The target is the ThiamineS protein from Desulfurococcus.

Target sequence: MIKVKVVFIGIIAEAIGTHIEEYSIQENTRLNELLDVIAEKHPFLQEILRNIPLINTYVNGRHVDLNHVLEDNDEVIIAPPFFEGG

Starting nanobody, numbered sequentially along the chain: QVQLQESGGGLVQAGGSLRLSCAKSGRGYIILLWGWFRQAPGKEREFVAAIFWGDDSTNYADSVKGRFTILRDKGMNTAYLQMNSLEPEDTAVYYCAASARSDLTGSGPHFWGQGTQVTVSS

Predicted starting complex, target first:
């Protein structure tokens, strides 16, 4: 088992009701599999993903795709689309 | 690589105000947290203020609460420290810090500026 933190940004955090959560997951879990785990805890996440056609995901501050393999003590950032912020 | 550069320091009379800026350059990381620290001569570096991108929550050292305000731009490319009612005890080199993680105490990446001098004369 590894531990990861998940940071929710903006409308995603508002819909879930919190900005940070910790998850214990199996080694070699991919980011898309973590999203499934989060959605089991927070069913509104599935509805958010249907209504926001692209979310941005980051691990330790770097943009990653959904096939990214997570490691112990990773921080995962889940954010809505962001075209002008940086 | 992410690099941070402070500006806005200088000499000011007691009771005066200064605004420090910290500009991020470089690519590859999104910043979750900005912080300001300071180090007076002969003293250890101490925490001043921090702001978290998610909910814009802020934290301040007790010594500056009510006088200093940390601010950031919308894109997390610039942080500011508004310093009001300055006192001689605020004299220090001020460092900005940024983190791609939810805090500045754990493993990185964390980024530091080179510092800007603030001198408050009585």
């Amino acid at each position: 088992m590894i531990k990861v933190k998940v940071v929710f940004i903006g409308i995603i955090a508002e819909a879930i009701g919190t900005h940070i959560e910790e998850y214990s997951i199996q080694e070699n879990t991919r980011l898309n599999e973590l999203l499934d785990v989060i959605a089991e805890k927070h069913p509104f996440l599935q509805e958010i993903l249907r209504n926001i056609p692209l979310i941005n995901t980051y691990v330790n501050g770097r943009h990653v795709d959904l096939n990214h393999v997570l490691e112990d003590n990773d921080e995962v950032i889940i954010a809505p689309p962001f075209f002008e912020g940086g | 690589q992410v690099q941070l550069q402070e500006s806005g320091g200088g000499l000011v009379q007691a009771g005066g105000s200064l605004r420090l800026s910290c500009a991020k350059s470089g690519r590859g990381y999104i910043i979750l947290l900005w912080g300001w620290f300071r180090q007076a001569p002969g003293k250890e570096r101490e925490f001043v203020a921090a702001i978290f991108w998610g909910d814009d929550s802020t934290n301040y050292a007790d010594s500056v609460k009510g006088r200093f305000t940390i601010l950031r731009d919308k894109g997390m490319n610039t942080a500011y420290l508004q310093m009001n009612s300055l006192e001689p005890e605020d004299t220090a080199v001020y460092y900005c810090a940024a983190s791609a993680r939810s805090d500045l105490t754990g493993s990185g990446p964390h980024f530091w500026g080179q510092g800007t001098q603030v001198t408050v004369s009585s």

All structures and outcomes here are computed predictions, and no affinity has been measured.

## Step 1: G28A + R101Y

G28A + R101Y is predicted to destabilize the complex relative to the starting design. In CDR1, the binder's G28 only grazes target G61 and R62. In CDR3, R101 forms a salt bridge with target E75, lies against it, and hydrogen-bonds to N60 and the backbone of N73. Tyrosine cannot supply that charge, but the variant has no reliable pose and neither substitution can be blamed alone.

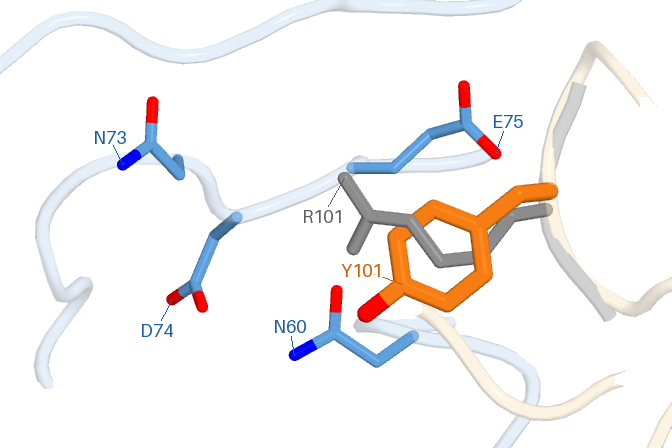
R101Y near target N60, N73, D74 and E75, with the old side chain gray, the new one orange and target residues blue. Dashes in these pictures mark polar contacts in a single prediction; only those that persist from model to model count as bonds in the text.

## Step 2: G54P

With G54P, predicted binding is stronger. The CDR2 glycine scarcely reaches target I9 and H19, whereas proline rests on the hydrophobic strand residues V7 and I9 and makes a backbone hydrogen bond to H19. The pose shifts, bringing binder I30, W53 and M76 against target F83. The ring probably adds nonpolar contact while restraining the loop. This variant becomes the working design.

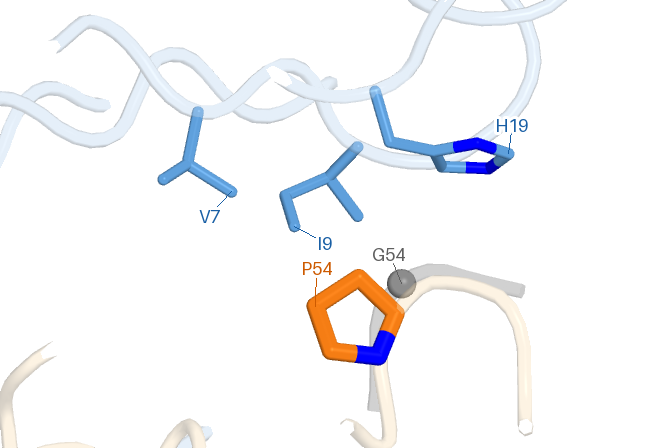
G54P with target V7, I9 and H19.

## Step 3: R101N

R101N is inferior by the score. Asparagine keeps a hydrogen bond to target N60 and still lies against E75, but the salt bridge and the bond to the N73 backbone disappear. A shorter, neutral side chain seems to do only part of arginine's job, so R101 stays.

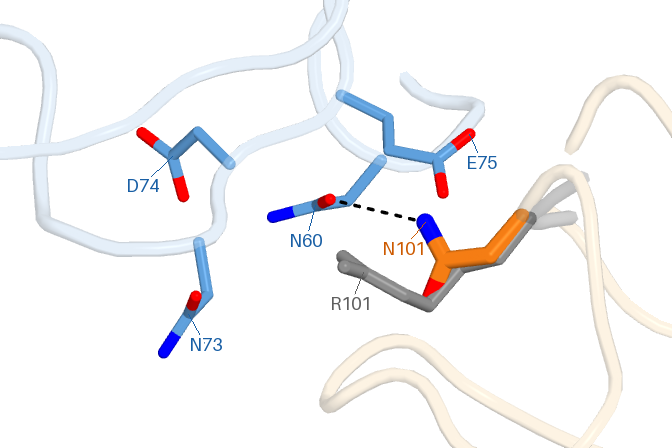
R101N with target N60, N73, D74 and E75.

## Step 4: R101A

R101A is expected to hurt considerably. Alanine gives up all of arginine's polar interactions and only brushes target E75. The larger penalty compared with asparagine suggests that reaching N60 and covering E75 have value even without a charge.

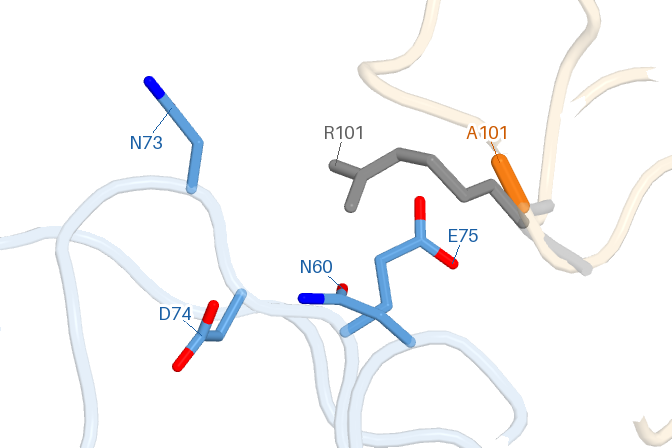
R101A with target N60, N73, D74 and E75.

## Step 5: I30V + D55A

I30V + D55A is predicted to stabilize the complex. Valine in CDR1 keeps isoleucine's contacts with target Y58, I77, F83 and G85, along with the backbone-to-backbone hydrogen bond to G61. Alanine in CDR2 rests on target H19, as aspartate did, while binder M76 loses touch with F83.

These contacts do not explain the gain. Removing a carboxylate that has no salt bridge could lower the cost of shedding water, or valine could fit more easily, but the effects are not separated. Both substitutions enter the working design.

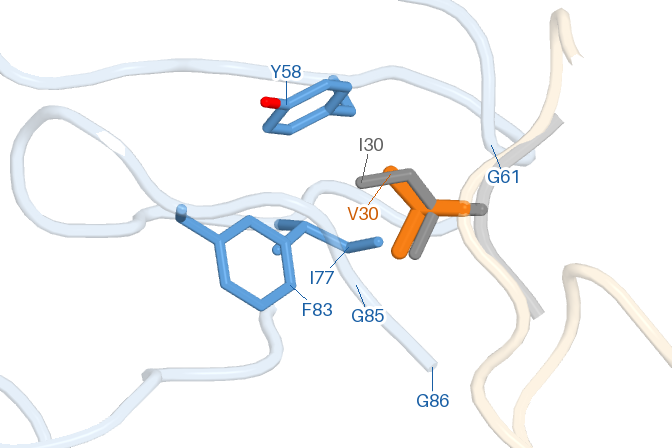
I30V with target Y58, G61, I77, F83, G85 and G86.

## Step 6: Y29A

Predicted binding is weaker with Y29A. The CDR1 tyrosine lies across the target loop at G61 and R62, while alanine makes only glancing contact with G61 and G85. A methyl group is probably too small to cover this surface, and Y29 is retained.

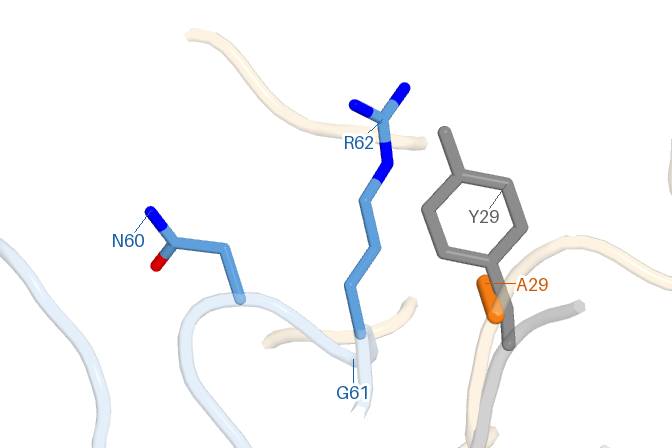
Y29A with target N60, G61 and R62.

## Step 7: V30I + W53V + P54G

V30I + W53V + P54G is far inferior by the score. Isoleucine keeps the backbone bond to target G61 and the contacts with Y58 and I77, but F83 and G85 slip away. Binder W53 had covered target I9 and F83, whereas valine hardly reaches F83. Glycine keeps the backbone bond to H19 but gives up proline's contacts with V7 and I9. A salt bridge from binder D103 to target K5 also goes.

The combined loss of hydrophobic contact is a likely cause, though no single substitution is isolated. None is kept.

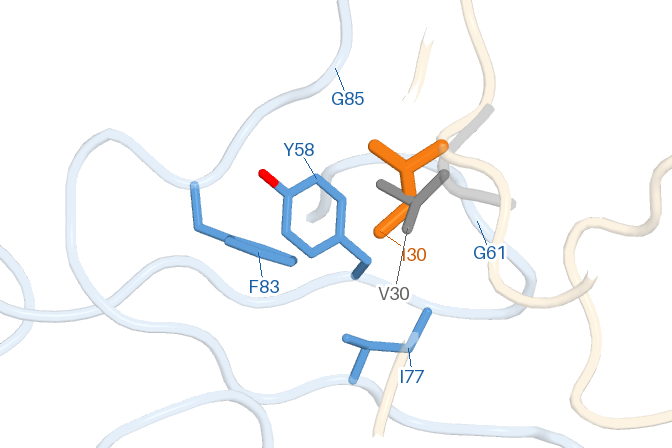
V30I with target Y58, G61, I77, F83 and G85.

## Step 8: Y29R + R101F + P109A

Y29R + R101F + P109A is predicted to destabilize the complex severely. It replaces the tyrosine over target G61 and R62, the arginine paired with E75, and a CDR3 proline that just touches N60. No dependable pose emerges, so the new side chains cannot be assigned contacts or individual blame. The working design is unchanged.

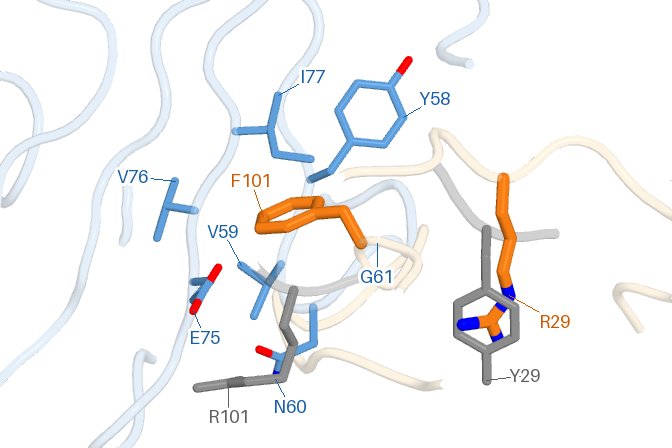
R101F and Y29R, with the variant laid onto the earlier design's pose, beside target Y58, V59, N60, G61, E75, V76 and I77.

## Step 9: G28N + P54L

G28N + P54L is expected to hurt badly. The binder's G28 has little contact to lose, but glycine allows backbone shapes that most residues resist. Leucine is hydrophobic, yet it is bulkier and more flexible than the proline seated on target V7 and I9. Either substitution might disturb its loop, and the uncertain pose leaves the cause open. Both are dropped.

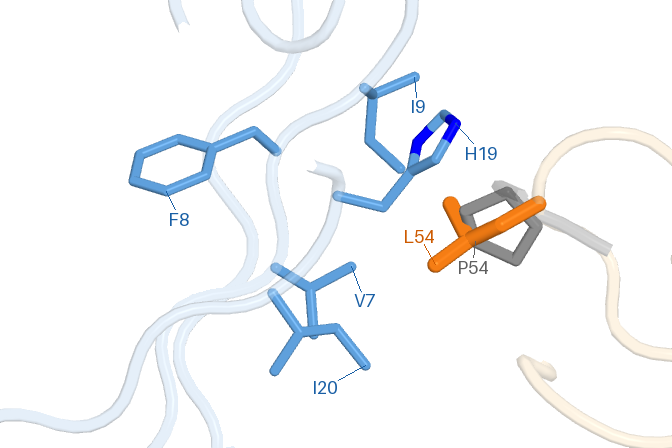
P54L with target V7, F8, I9, H19 and I20.

## Step 10: Y29R

With Y29R alone, predicted binding is much weaker. The aromatic ring over target G61 and R62 gives way to a flexible, positive side chain, and the model finds no convincing placement for the binder. Repulsion from R62 may contribute in this sequence context, but there are no trustworthy contacts to confirm it. Tyrosine stays.

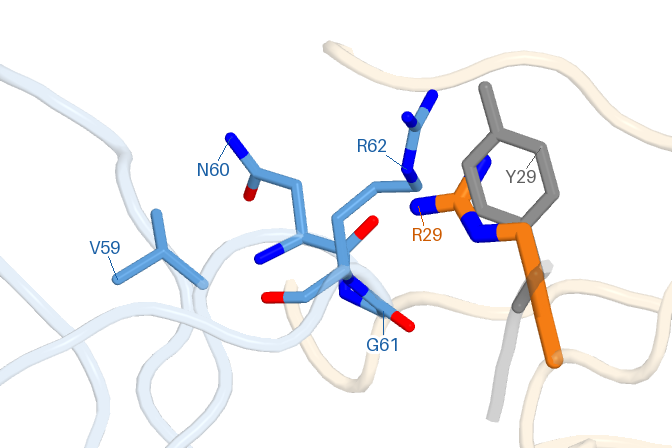
Y29R, with the variant laid onto the earlier design's pose, beside target V59, N60, G61 and R62.

## Step 11: G28K + P54L + R101L

By the score, G28K + P54L + R101L is greatly inferior. It puts a positive charge near target R62, removes the proline ring from V7 and I9, and forfeits the polar interactions with N60, N73 and E75. With all three CDRs altered and the pose unresolved, the loss cannot be apportioned, and the variant is set aside.

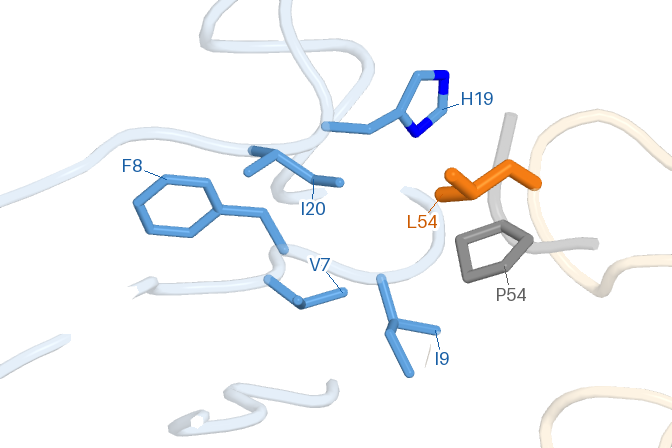
P54L with target V7, F8, I9, H19 and I20.

## Step 12: Y29F + V30I + A55D

Y29F + V30I + A55D is expected to hurt. Phenylalanine covers target G61 and R62 as tyrosine does, isoleucine keeps valine's partners, and aspartate still meets H19. Binder P54 even gains side-by-side contact with H19, and M76 returns to F83, so the contacts offer no clear reason for the decline. The result agrees with step 5, whose substitutions are reversed here, but the missing tyrosine hydroxyl could also matter. The working design stands.

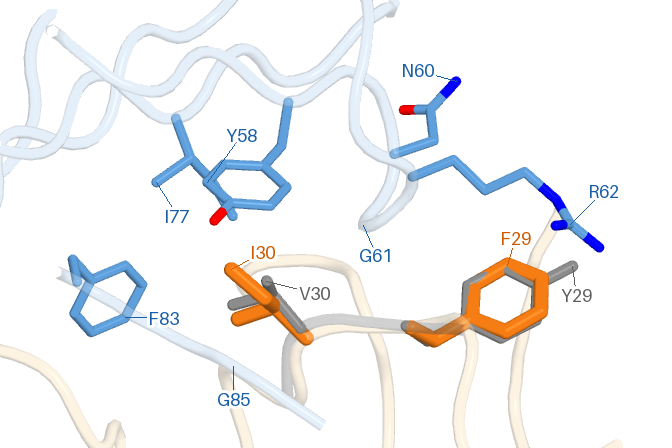
V30I and Y29F with target Y58, N60, G61, R62, I77, F83 and G85.

## Step 13: R101F

On its own, R101F is predicted to destabilize the complex. The ring lies against target N60 and E75 but offers neither arginine's hydrogen bonds nor its salt bridge. As with asparagine, the penalty is milder than for alanine, which suggests that covering these residues partly compensates. Arginine is kept.

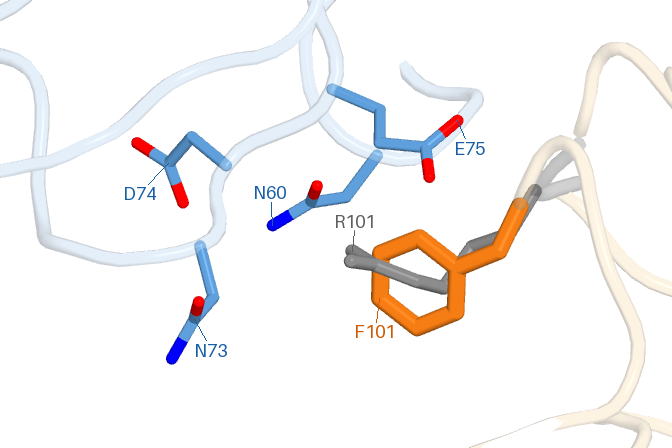
R101F with target N60, N73, D74 and E75.

## Step 14: R101D

R101D leaves predicted binding far weaker, and it is rejected. A negative side chain replaces the positive partner of target E75, with D74 also nearby. Charge repulsion is a reasonable inference, although the variant yields no credible pose in which to see it.

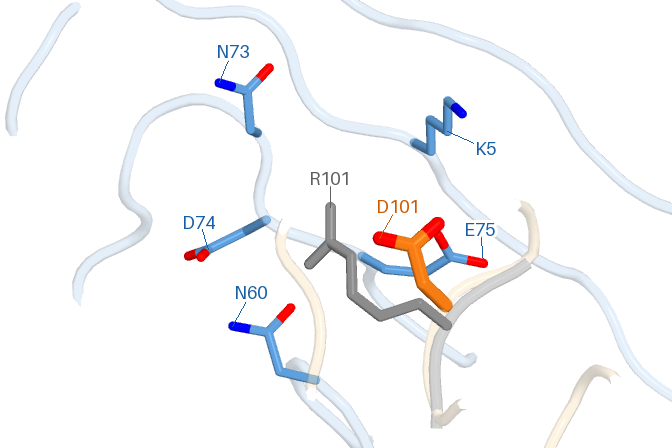
R101D with target K5, N60, N73, D74 and E75.

## Step 15: S102G

S102G is expected to hurt greatly. This CDR3 serine hydrogen-bonds to target E75 through both its backbone and its side chain. Glycine removes the hydroxyl and may loosen the loop that positions the backbone bond. The binder no longer settles into a reliable pose, so serine remains.

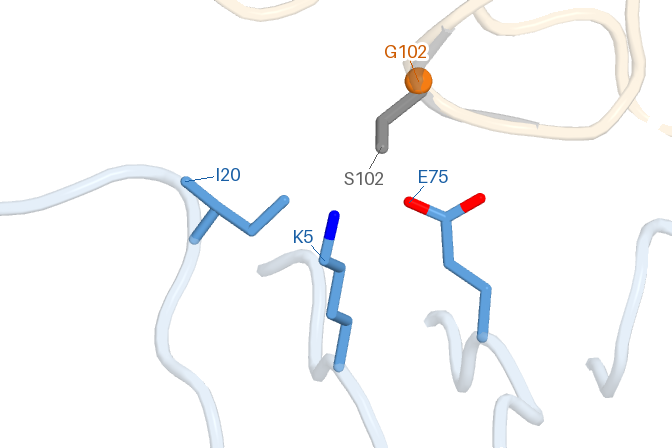
S102G with target K5, I20 and E75.

## Step 16: Y29R + L33S + R101F

Y29R + L33S + R101F is superior by the score and becomes the working design. Binder R29 lies over target G61 and R62 and adds a hydrogen bond to the N60 backbone, despite the nearby like charge of R62. F101 rests on N60 and E75 without arginine's polar bonds. Binder D103 loses its salt bridge with target K5, but also its unfavorable closeness to E75. Position 33, in CDR1, has no consistent target contact as either leucine or serine.

Y29R and R101F were each unfavorable alone, and also together with P109A. Serine may reshape CDR1 so that they fit, but L33S is never tested alone, and the gain belongs to the combination.

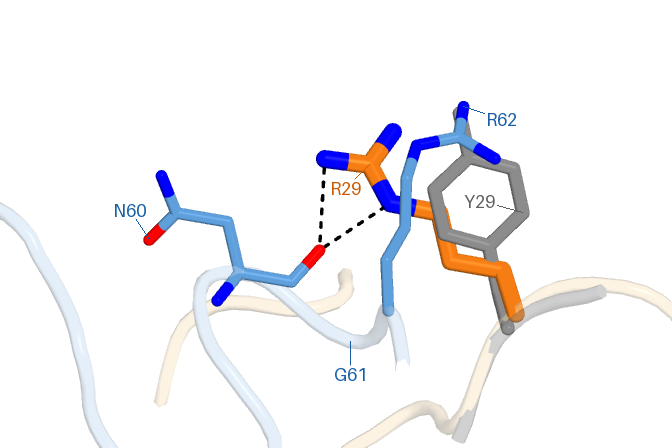
Y29R with target N60, G61 and R62.

## Step 17: W53V + A55D

W53V + A55D is predicted to destabilize the complex sharply. Tryptophan rests against target F83, whereas valine keeps no lasting target contact. Aspartate still meets H19 and binder P54 now leans on it too, but binder F52 loses target I20. Losing the aromatic contact is a plausible cause, as in step 7, though the restored carboxylate may share the blame. Neither substitution is kept.

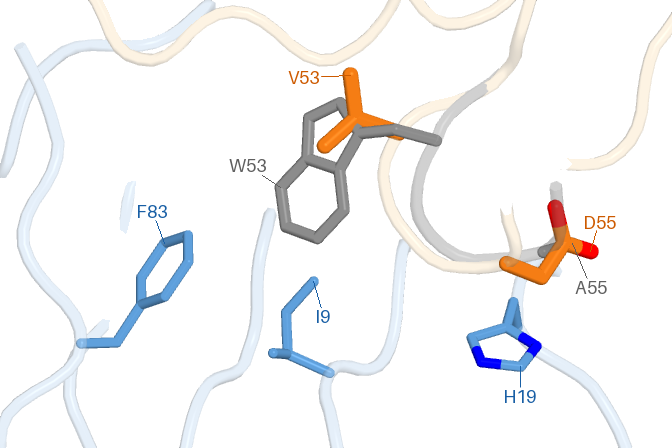
W53V and A55D with target I9, H19 and F83.

## The final design

The best design overall comes from step 16 and carries Y29R + I30V + L33S + G54P + D55A + R101F. It is far superior to the start by the score, and its interface is predicted with confidence.

Final sequence: QVQLQESGGGLVQAGGSLRLSCAKSGRGRVILSWGWFRQAPGKEREFVAAIFWPADSTNYADSVKGRFTILRDKGMNTAYLQMNSLEPEDTAVYYCAASAFSDLTGSGPHFWGQGTQVTVSS

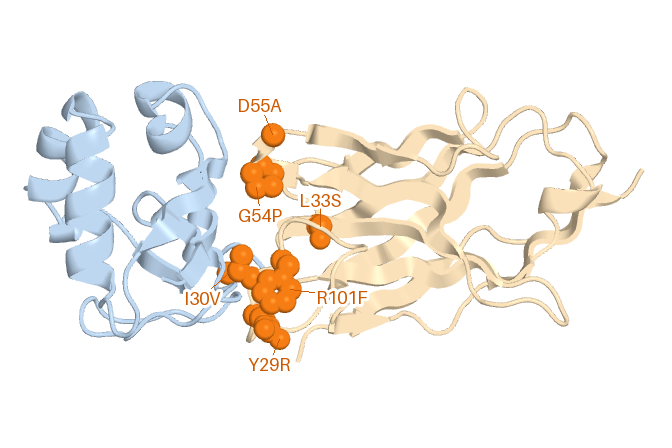
The whole final complex, with the target pale blue, the binder pale orange and side chains that differ from the start as orange spheres.

## What the target wants

The predictions favor hydrophobic cover for target V7, I9, I20, Y58, I77 and F83. The binder supplies it with V30, L32, F52, W53 and the compact ring of P54, although L32 and F52 were never varied. Backbone hydrogen bonds from position 30 to target G61 and from position 54 to H19 locate the loops. Small, neutral A55 is favored in company with V30.

At target E75, the predictions favor the hydrogen bonds of S102 and a substantial side chain at binder position 101. Arginine beats every lone replacement tried there. Position 29 appears to need enough bulk to cover target G61 and R62, as tyrosine does. R29 and F101 are favored only as a set with S33.

The substitutions to avoid are alanine or aspartate at 101, glycine at 102 and alanine at 29. Variants that replace G28, W53 or P54 also fare poorly, though always alongside other substitutions.